The target is a type II toxin-antitoxin system HicB family antitoxin from a Chloroflexota bacterium.

Target sequence: MNPQHYSMLIQWDDEDNIYIVSIPELKLKTHGKTYDEAVKNALEVIELWLEVATSDGRPIPPPQKYVA

Starting nanobody binder, numbered sequentially along its chain: QVQLVESGGGLVQAGGSLRLACIASGRTLLLAPIAWFRQAPGKEREFVAAIDRDGGDTYYGESVKGRFTISRDNAKNTVYLQMNRLKPEDTAVYFCAAALLFSEFPYRKRFWDFWGQGTQVTVSS

Predicted complex (target, then binder):
Amino acid sequence: MNPQHYSMLIQWDDEDNIYIVSIPELKLKTHGKTYDEAVKNALEVIELWLEVATSDGRPIPPPQKYVA
Amino acid sequence: QVQLVESGGGLVQAGGSLRLACIASGRTLLLAPIAWFRQAPGKEREFVAAIDRDGGDTYYGESVKGRFTISRDNAKNTVYLQMNRLKPEDTAVYFCAAALLFSEFPYRKRFWDFWGQGTQVTVSS
Repeated sequence: MNPQHYSMLIQWDDEDNIYIVSIPELKLKTHGKTYDEAVKNALEVIELWLEVATSDGRPIPPPQKYVA
Repeated sequence: QVQLVESGGGLVQAGGSLRLACIASGRTLLLAPIAWFRQAPGKEREFVAAIDRDGGDTYYGESVKGRFTISRDNAKNTVYLQMNRLKPEDTAVYFCAAALLFSEFPYRKRFWDFWGQGTQVTVSS
């Protein structure tokens, strides 16, 4: 599974002045102080999740595809 | 299956000690960052301590600094909270929590993804 194929919703958070990244297919969230850091952290959590899910033999939700 | 289980709670007299354990089941939380939070009746969950995955860096809430020690035994995939010189105000349900990545804001409960059911600690006068 390619981590970069999963969806990301990036939103600004006024409470902590950070970007929150949600990955809806995997029900994961992370954050970063910059857009770049938030995306980097999101790719890291996706990769970790996929590694463990594979090791545990758990079903991996497929990435959502863009539909025009 | 991802699960966190706390143990070691109980009744203790003021000045006493307890050691809590947080045991993670499943490989998702293997060596994950772990925090302890506590919740007294009628209050919000309060940050107690956290331990990072890399290097084992530790963080403490101001009210417990110097009295509590967080540590990990990676062979058992277990994180411990050693609580010394306990006070009645330490009475609470203690929860362990895990995240896939350590937050710069470990005191914020919203940045912890997985939670145990809690264990009661009661400190009598």

All structures and outcomes here are computed predictions, untested by experiment.

Would changing leucine 101 to tryptophan, in the binder's CDR3 loop, be a gain or a loss for binding?

Result: A predicted loss against the starting design, which stays the template, meaning the best design so far. Leu101 rests on the target's helical Asn41 and Val45. With tryptophan, no reliable pose emerges, perhaps because its rigid rings are too bulky there.

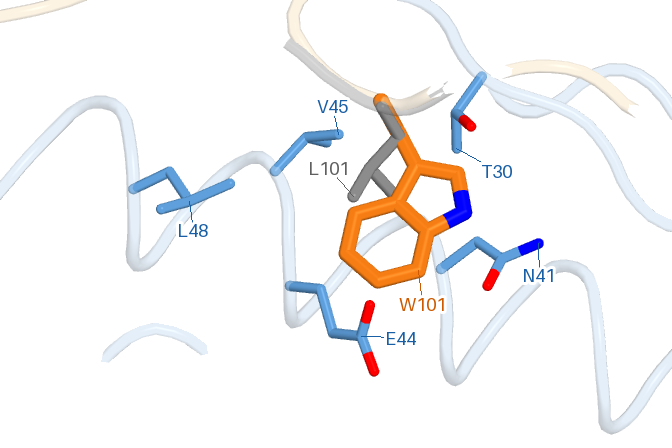
Leucine 101 to tryptophan, laid onto the earlier pose near target Asn41 and Val45, with the old side chain gray, the new one orange and target residues blue. Each close-up shows one of several predicted models, with close polar atoms joined by dashes; some don't hold up in repeat predictions, and the text doesn't count them.

Can I order serine 103 to glutamate with phenylalanine 105 to tryptophan without worrying about losing binding?

Result: No, binding is predicted to drop. In the template's CDR3, Ser103 hydrogen-bonds to target His31 and Phe105 lies against target Ile18. Both replacements are larger, but the variant's placement is too uncertain to blame either.

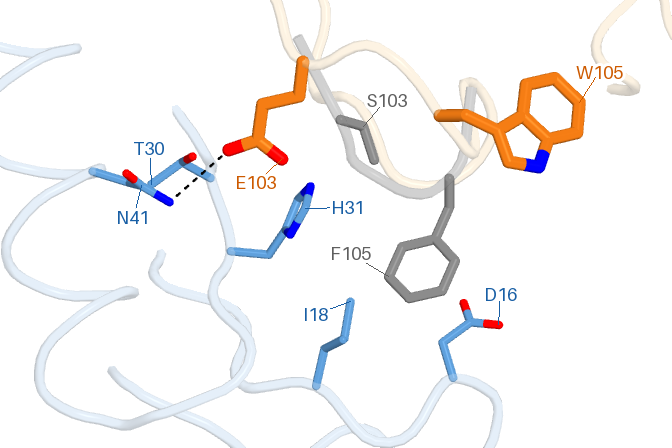
Serine 103 to glutamate and phenylalanine 105 to tryptophan, with target Ile18 and His31.

Would the binder bind better or worse after leucine 101 to methionine and phenylalanine 111 to tyrosine?

Result: Worse, by prediction. Phe111, also in CDR3, sits on the target's strand residues Ile18, Ile20 and His31. Tyrosine brings a hydroxyl to this largely nonpolar patch, while methionine makes position 101 more flexible. Without a dependable pose, either could be responsible.

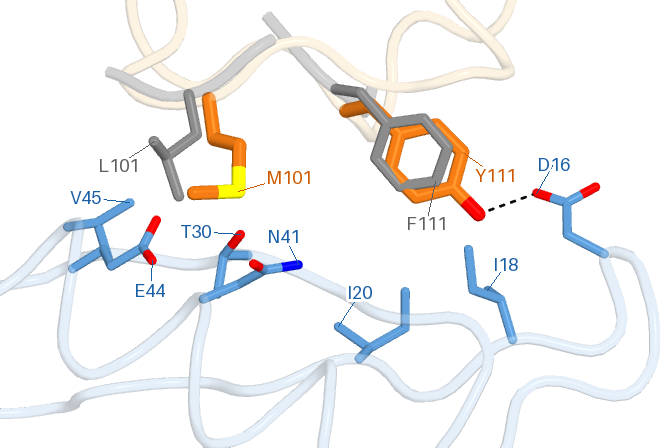
Leucine 101 to methionine and phenylalanine 111 to tyrosine, with target Ile18, Ile20, Asn41 and Val45.

Would aspartate 113 to glutamate in CDR3 be a gain or a loss?

Result: A computed loss. Asp113 has no lasting hold on the target, and the longer acid leaves the pose uncertain. The contacts do not explain the drop.

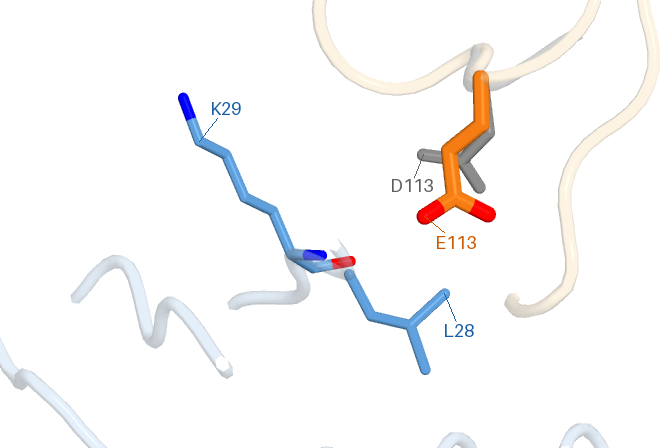
Aspartate 113 to glutamate, laid onto the earlier pose beside target Leu28 and Lys29.

Can I order glycine 26 to asparagine with arginine 108 to lysine and expect to keep binding?

Result: Yes, predicted binding improves greatly, and this becomes the template. In CDR1, Gly26 has no stable contact, whereas Asn26 hydrogen-bonds to target Ser55, Asp56 and the backbone of Val52. In CDR3, Lys108 keeps arginine's salt bridges to target Glu15 and Asp16. Elsewhere, binder Arg27 loses its bond to Ser55. The new amide contacts are a plausible source of the gain, though neither substitution is tested alone.

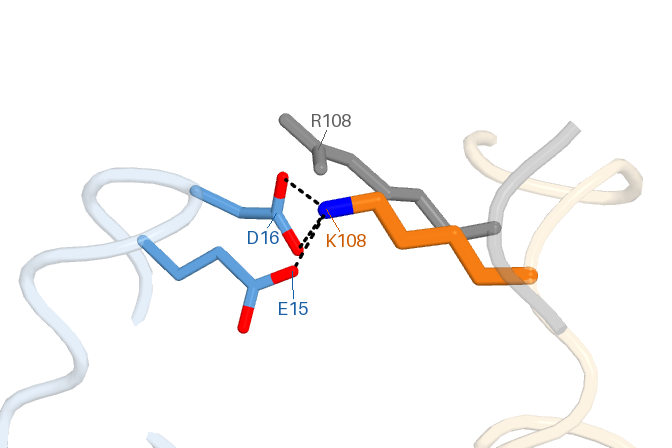
Arginine 108 to lysine, with target Glu15 and Asp16.

Would binding be better or worse after aspartate 113 to histidine?

Result: Better, in the prediction, and His113 joins the template. Aspartate only grazes target Lys29. Histidine hydrogen-bonds to that residue's backbone and nestles against target Leu28 and Val45. A ring that can both pack and hydrogen-bond seems to suit this spot better than either acid.

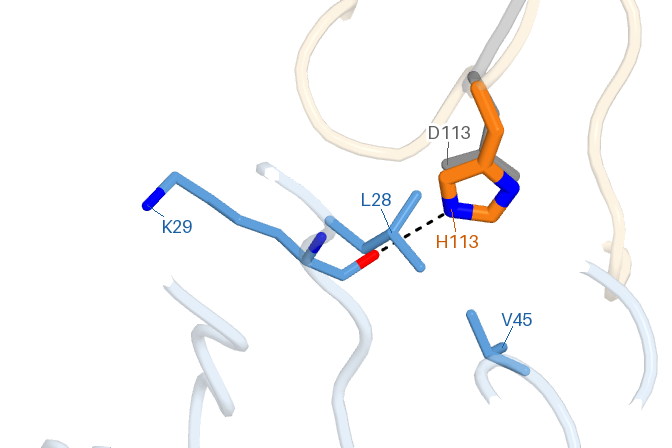
Aspartate 113 to histidine, with target Leu28, Lys29 and Val45.

Would threonine 28 to aspartate with phenylalanine 105 to threonine be a gain or a loss?

Result: A large predicted loss. Thr28 in CDR1 touches target Val52, and Phe105 now covers target Asp16, Ile18 and His31. The variant has no trustworthy pose. Putting a charge beside valine and removing the aromatic ring could each hurt.

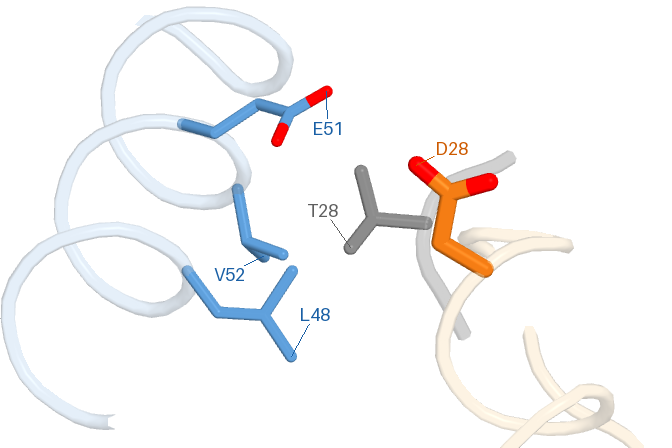
Threonine 28 to aspartate, with target Leu48, Glu51 and Val52.

Can I order serine 103 to asparagine without risking binding?

Result: No, modelled binding falls. Serine's hydrogen bond to target His31 disappears, and asparagine hardly reaches the ring, although binder Glu104 now leans on it. Polarity alone appears insufficient, and the short hydroxyl probably has the geometry this bond needs.

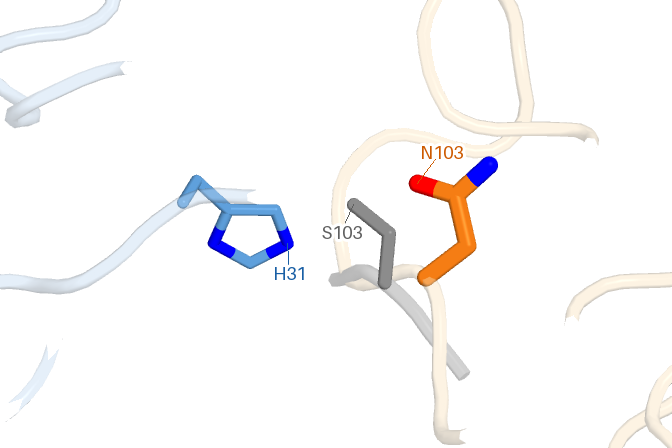
Serine 103 to asparagine, with target His31.

Would the binder do better or worse with leucine 100 to threonine and serine 103 to isoleucine?

Result: Much worse, as computed. Leu100 in CDR3 fits against Val45, Leu48 and Trp49 on the target's helix. Threonine offers less nonpolar surface, and isoleucine's side chain cannot hydrogen-bond to target His31. No convincing pose remains to separate these effects.

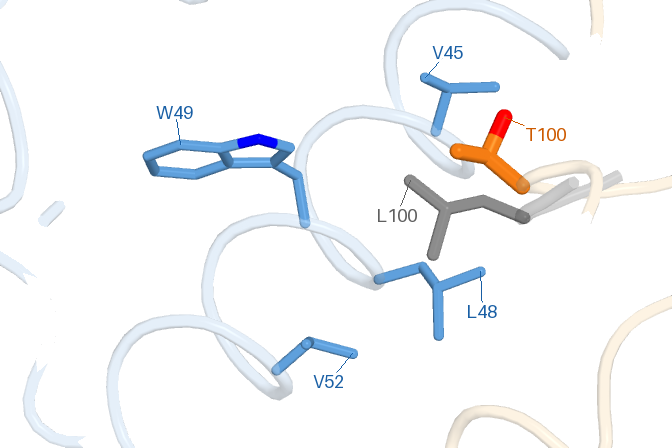
Leucine 100 to threonine, with target Val45, Leu48 and Trp49.

Would serine 103 to leucine with phenylalanine 111 to tyrosine be a gain or a loss?

Result: A heavy loss is predicted. Leu103 touches target His31 but gives up the hydrogen bond. Tyr111 keeps phenylalanine's contacts with target Lys29, Thr30 and His31, yet loses Ile20. Either missing interaction could matter.

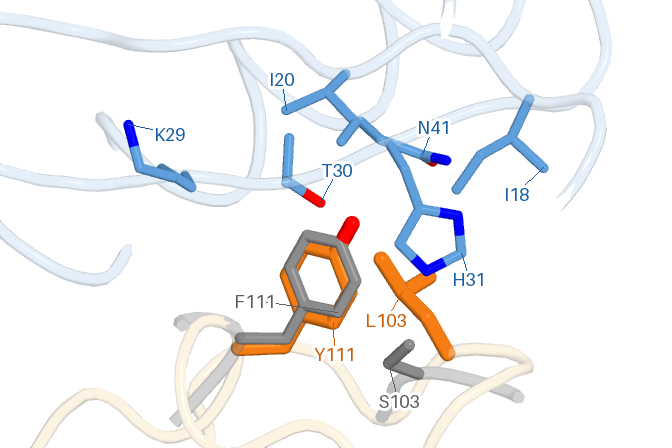
Serine 103 to leucine and phenylalanine 111 to tyrosine, with target Ile20, Lys29, Thr30 and His31.

Can I order arginine 110 to glutamate in CDR3 without worrying about binding?

Result: Yes, binding is expected to improve, and Glu110 enters the template. Arg110 begins with salt bridges to the target's acidic patch, but by this step it only lies against target Lys29. Glutamate keeps that contact, and binder Lys108 gains a salt bridge to target Asp13. Removing a positive charge beside lysine may help, though no salt bridge to Lys29 appears.

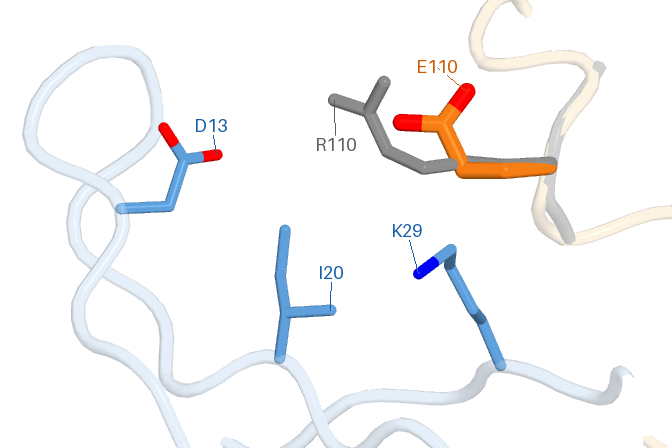
Arginine 110 to glutamate, with target Asp13, Ile20 and Lys29.

Would binding be better or worse after leucine 100 to tyrosine and phenylalanine 111 to tryptophan?

Result: Far worse, the prediction says. Tyr100 keeps leucine's partners and adds target Leu28 and Val52, while Trp111 loses target Ile18. The bridge from binder Lys108 to target Asp13 also goes. The larger rings may disturb the fit, so touching more residues is no guarantee of improvement.

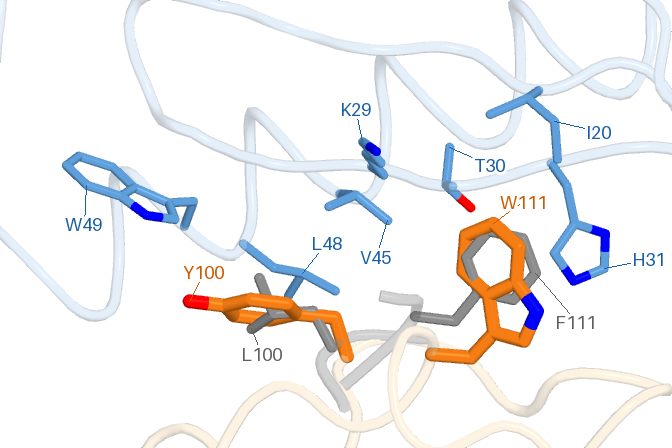
Leucine 100 to tyrosine and phenylalanine 111 to tryptophan, with target Ile20, His31, Val45, Leu48 and Trp49.

Would glutamate 110 to tryptophan with phenylalanine 114 to tyrosine be a gain or a loss?

Result: A modelled loss. Trp110 still meets target Lys29 but lacks the negative charge. Phe114 in CDR3 rests on target Trp49 and Val52, whereas tyrosine keeps only Val52. Binder Leu100 also slips off target Val45. Weaker packing on the helix may contribute, but the substitutions are not tested separately.

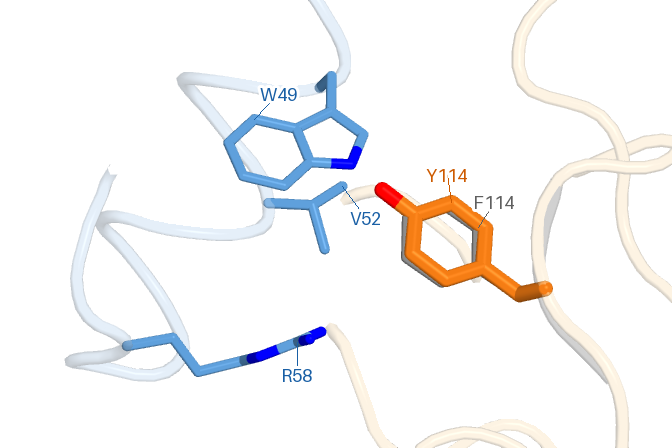
Phenylalanine 114 to tyrosine, with target Trp49, Val52 and Arg58.

Can I order leucine 100 to tryptophan with phenylalanine 111 to glutamine and count on keeping binding?

Result: No, predicted binding falls sharply. The pair puts a bulky ring where leucine fits the target's helix, and a polar amide where phenylalanine covers its strands. Both patches may suffer, but the pose is too doubtful to tell.

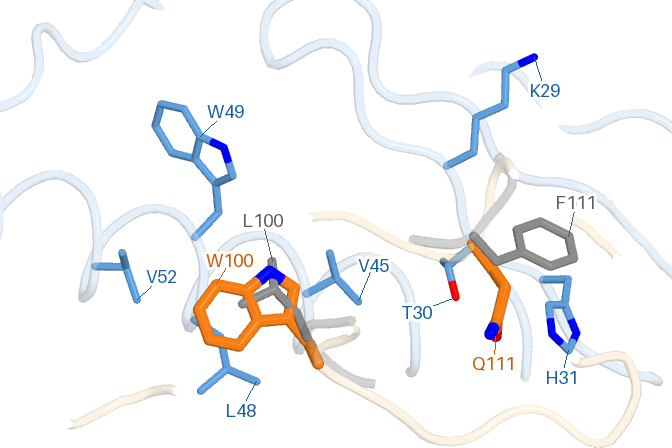
Leucine 100 to tryptophan and phenylalanine 111 to glutamine, with target Lys29, His31, Val45, Leu48 and Trp49.

Would the binder bind better or worse after threonine 28 to proline and phenylalanine 111 to tyrosine?

Result: Much worse, by prediction. Pro28 keeps target Val52 and adds Glu51 and Ser55, while Tyr111 loses both target Ile18 and Ile20. Every variant with Tyr111 fares poorly, suggesting that the hydroxyl is unwelcome, but each also carries another substitution. Here proline could be constraining CDR1.

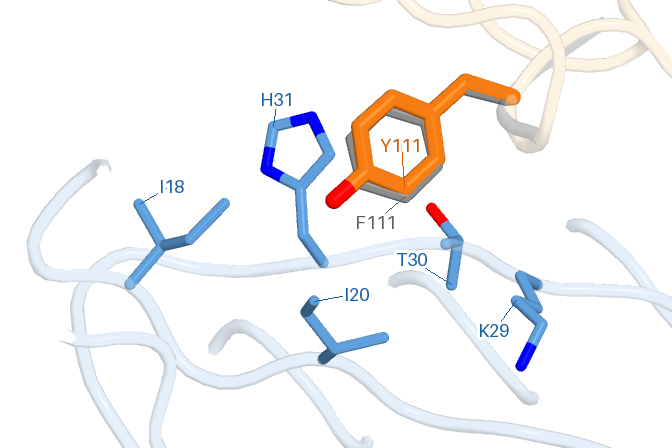
Phenylalanine 111 to tyrosine, with target Ile18, Ile20, Lys29, Thr30 and His31.

Would serine 103 to arginine be a gain or a loss?

Result: A large computed loss. Arginine lies against target His31 and hydrogen-bonds to target Asn41 instead, while binder Leu100 loses target Val45. As with the other larger residues tried here, the site seems to prefer serine's small size and its bond to His31.

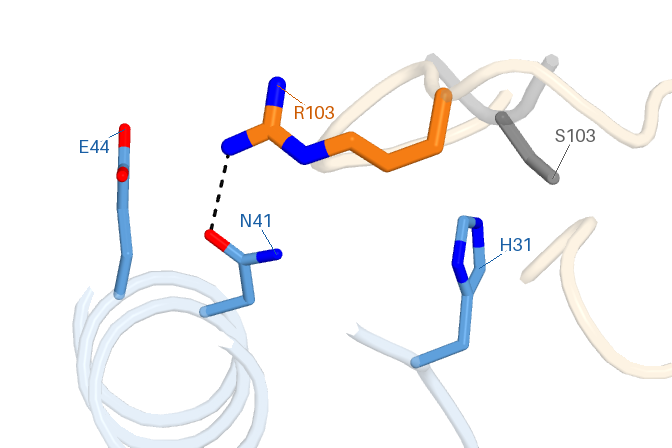
Serine 103 to arginine, with target His31, Asn41 and Glu44.

Can I order tyrosine 107 to arginine in CDR3 without losing binding?

Result: Yes, predicted binding holds about steady, and the template keeps tyrosine. Tyr107 hydrogen-bonds to target Asp16, while arginine makes no persistent contact despite its complementary charge. That bond appears dispensable.

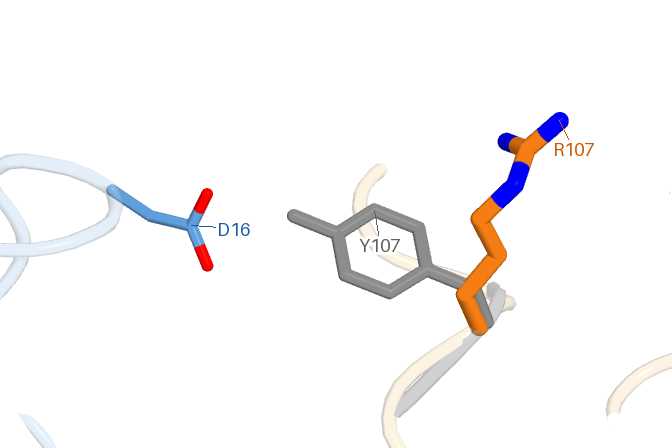
Tyrosine 107 to arginine, with target Asp16.

Would binding be better or worse after aspartate 57 to threonine and phenylalanine 105 to tyrosine?

Result: Better, as modelled, and both are kept. Position 57 in CDR2 has no sustained target contact before or after. Tyr105 covers target Asp16, Ile18 and His31 just as phenylalanine does. Binder Tyr107 gains packing against Asp16, while binder Asn26 loses its packing against target Val52. These small shifts do not clearly explain the gain or assign it to either substitution.

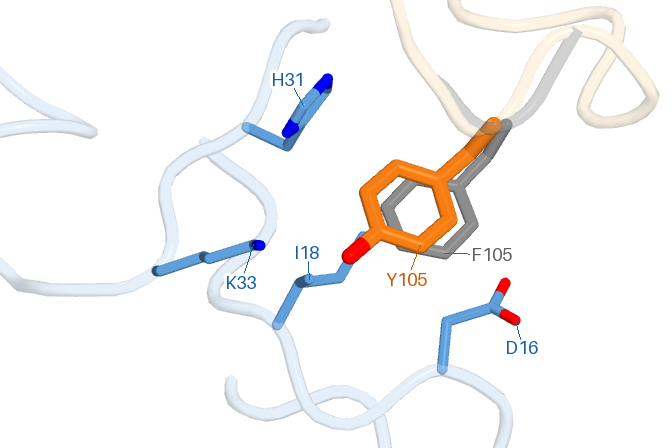
Phenylalanine 105 to tyrosine, with target Asp16, Ile18, His31 and Lys33.

This last template is the best design overall, with a confidently modelled interface and far better predicted binding than the start. It carries Asn26, Thr57, Tyr105, Lys108, Glu110 and His113.

Final sequence: QVQLVESGGGLVQAGGSLRLACIASNRTLLLAPIAWFRQAPGKEREFVAAIDRDGGTTYYGESVKGRFTISRDNAKNTVYLQMNRLKPEDTAVYFCAAALLFSEYPYKKEFWHFWGQGTQVTVSS

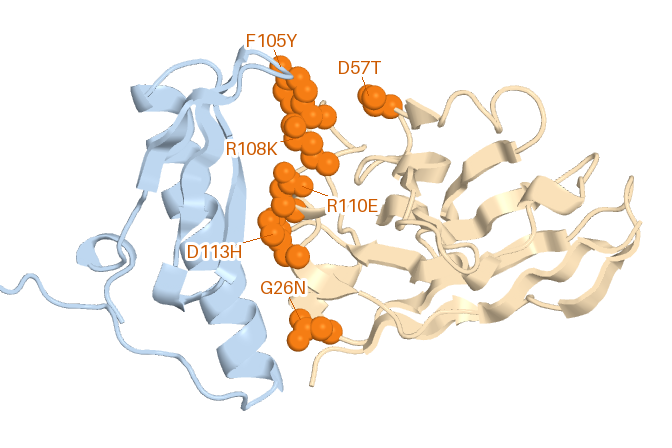
The final complex, with the target pale blue, the binder pale orange and the side chains that differ from the start as orange spheres.

The predictions favor a binder whose CDR3 spans both the target's helix and its strands. On the helix, they favor leucines at binder positions 100 and 101 against the surface around target Val45, and Phe114 against target Trp49 and Val52. In CDR1, Thr28 rests on Val52, and an amide at 26 hydrogen-bonds to target Ser55 and Asp56.

On the strands, they favor binder Phe111 over target Ile18, Ile20 and His31, an aromatic ring at 105, and a small hydroxyl at 103 bonded to His31. Histidine at 113 links the Lys29 backbone to nearby nonpolar residues. Charges are best matched locally, with binder Lys108 facing target Asp13, Glu15 and Asp16, and binder Glu110 beside target Lys29.

The clearest things to avoid are larger residues at binder position 103, tryptophan at 101 and an acid at 113. Replacing Leu100 or Phe111 also looks unfavorable in the predictions, though that evidence comes entirely from paired substitutions.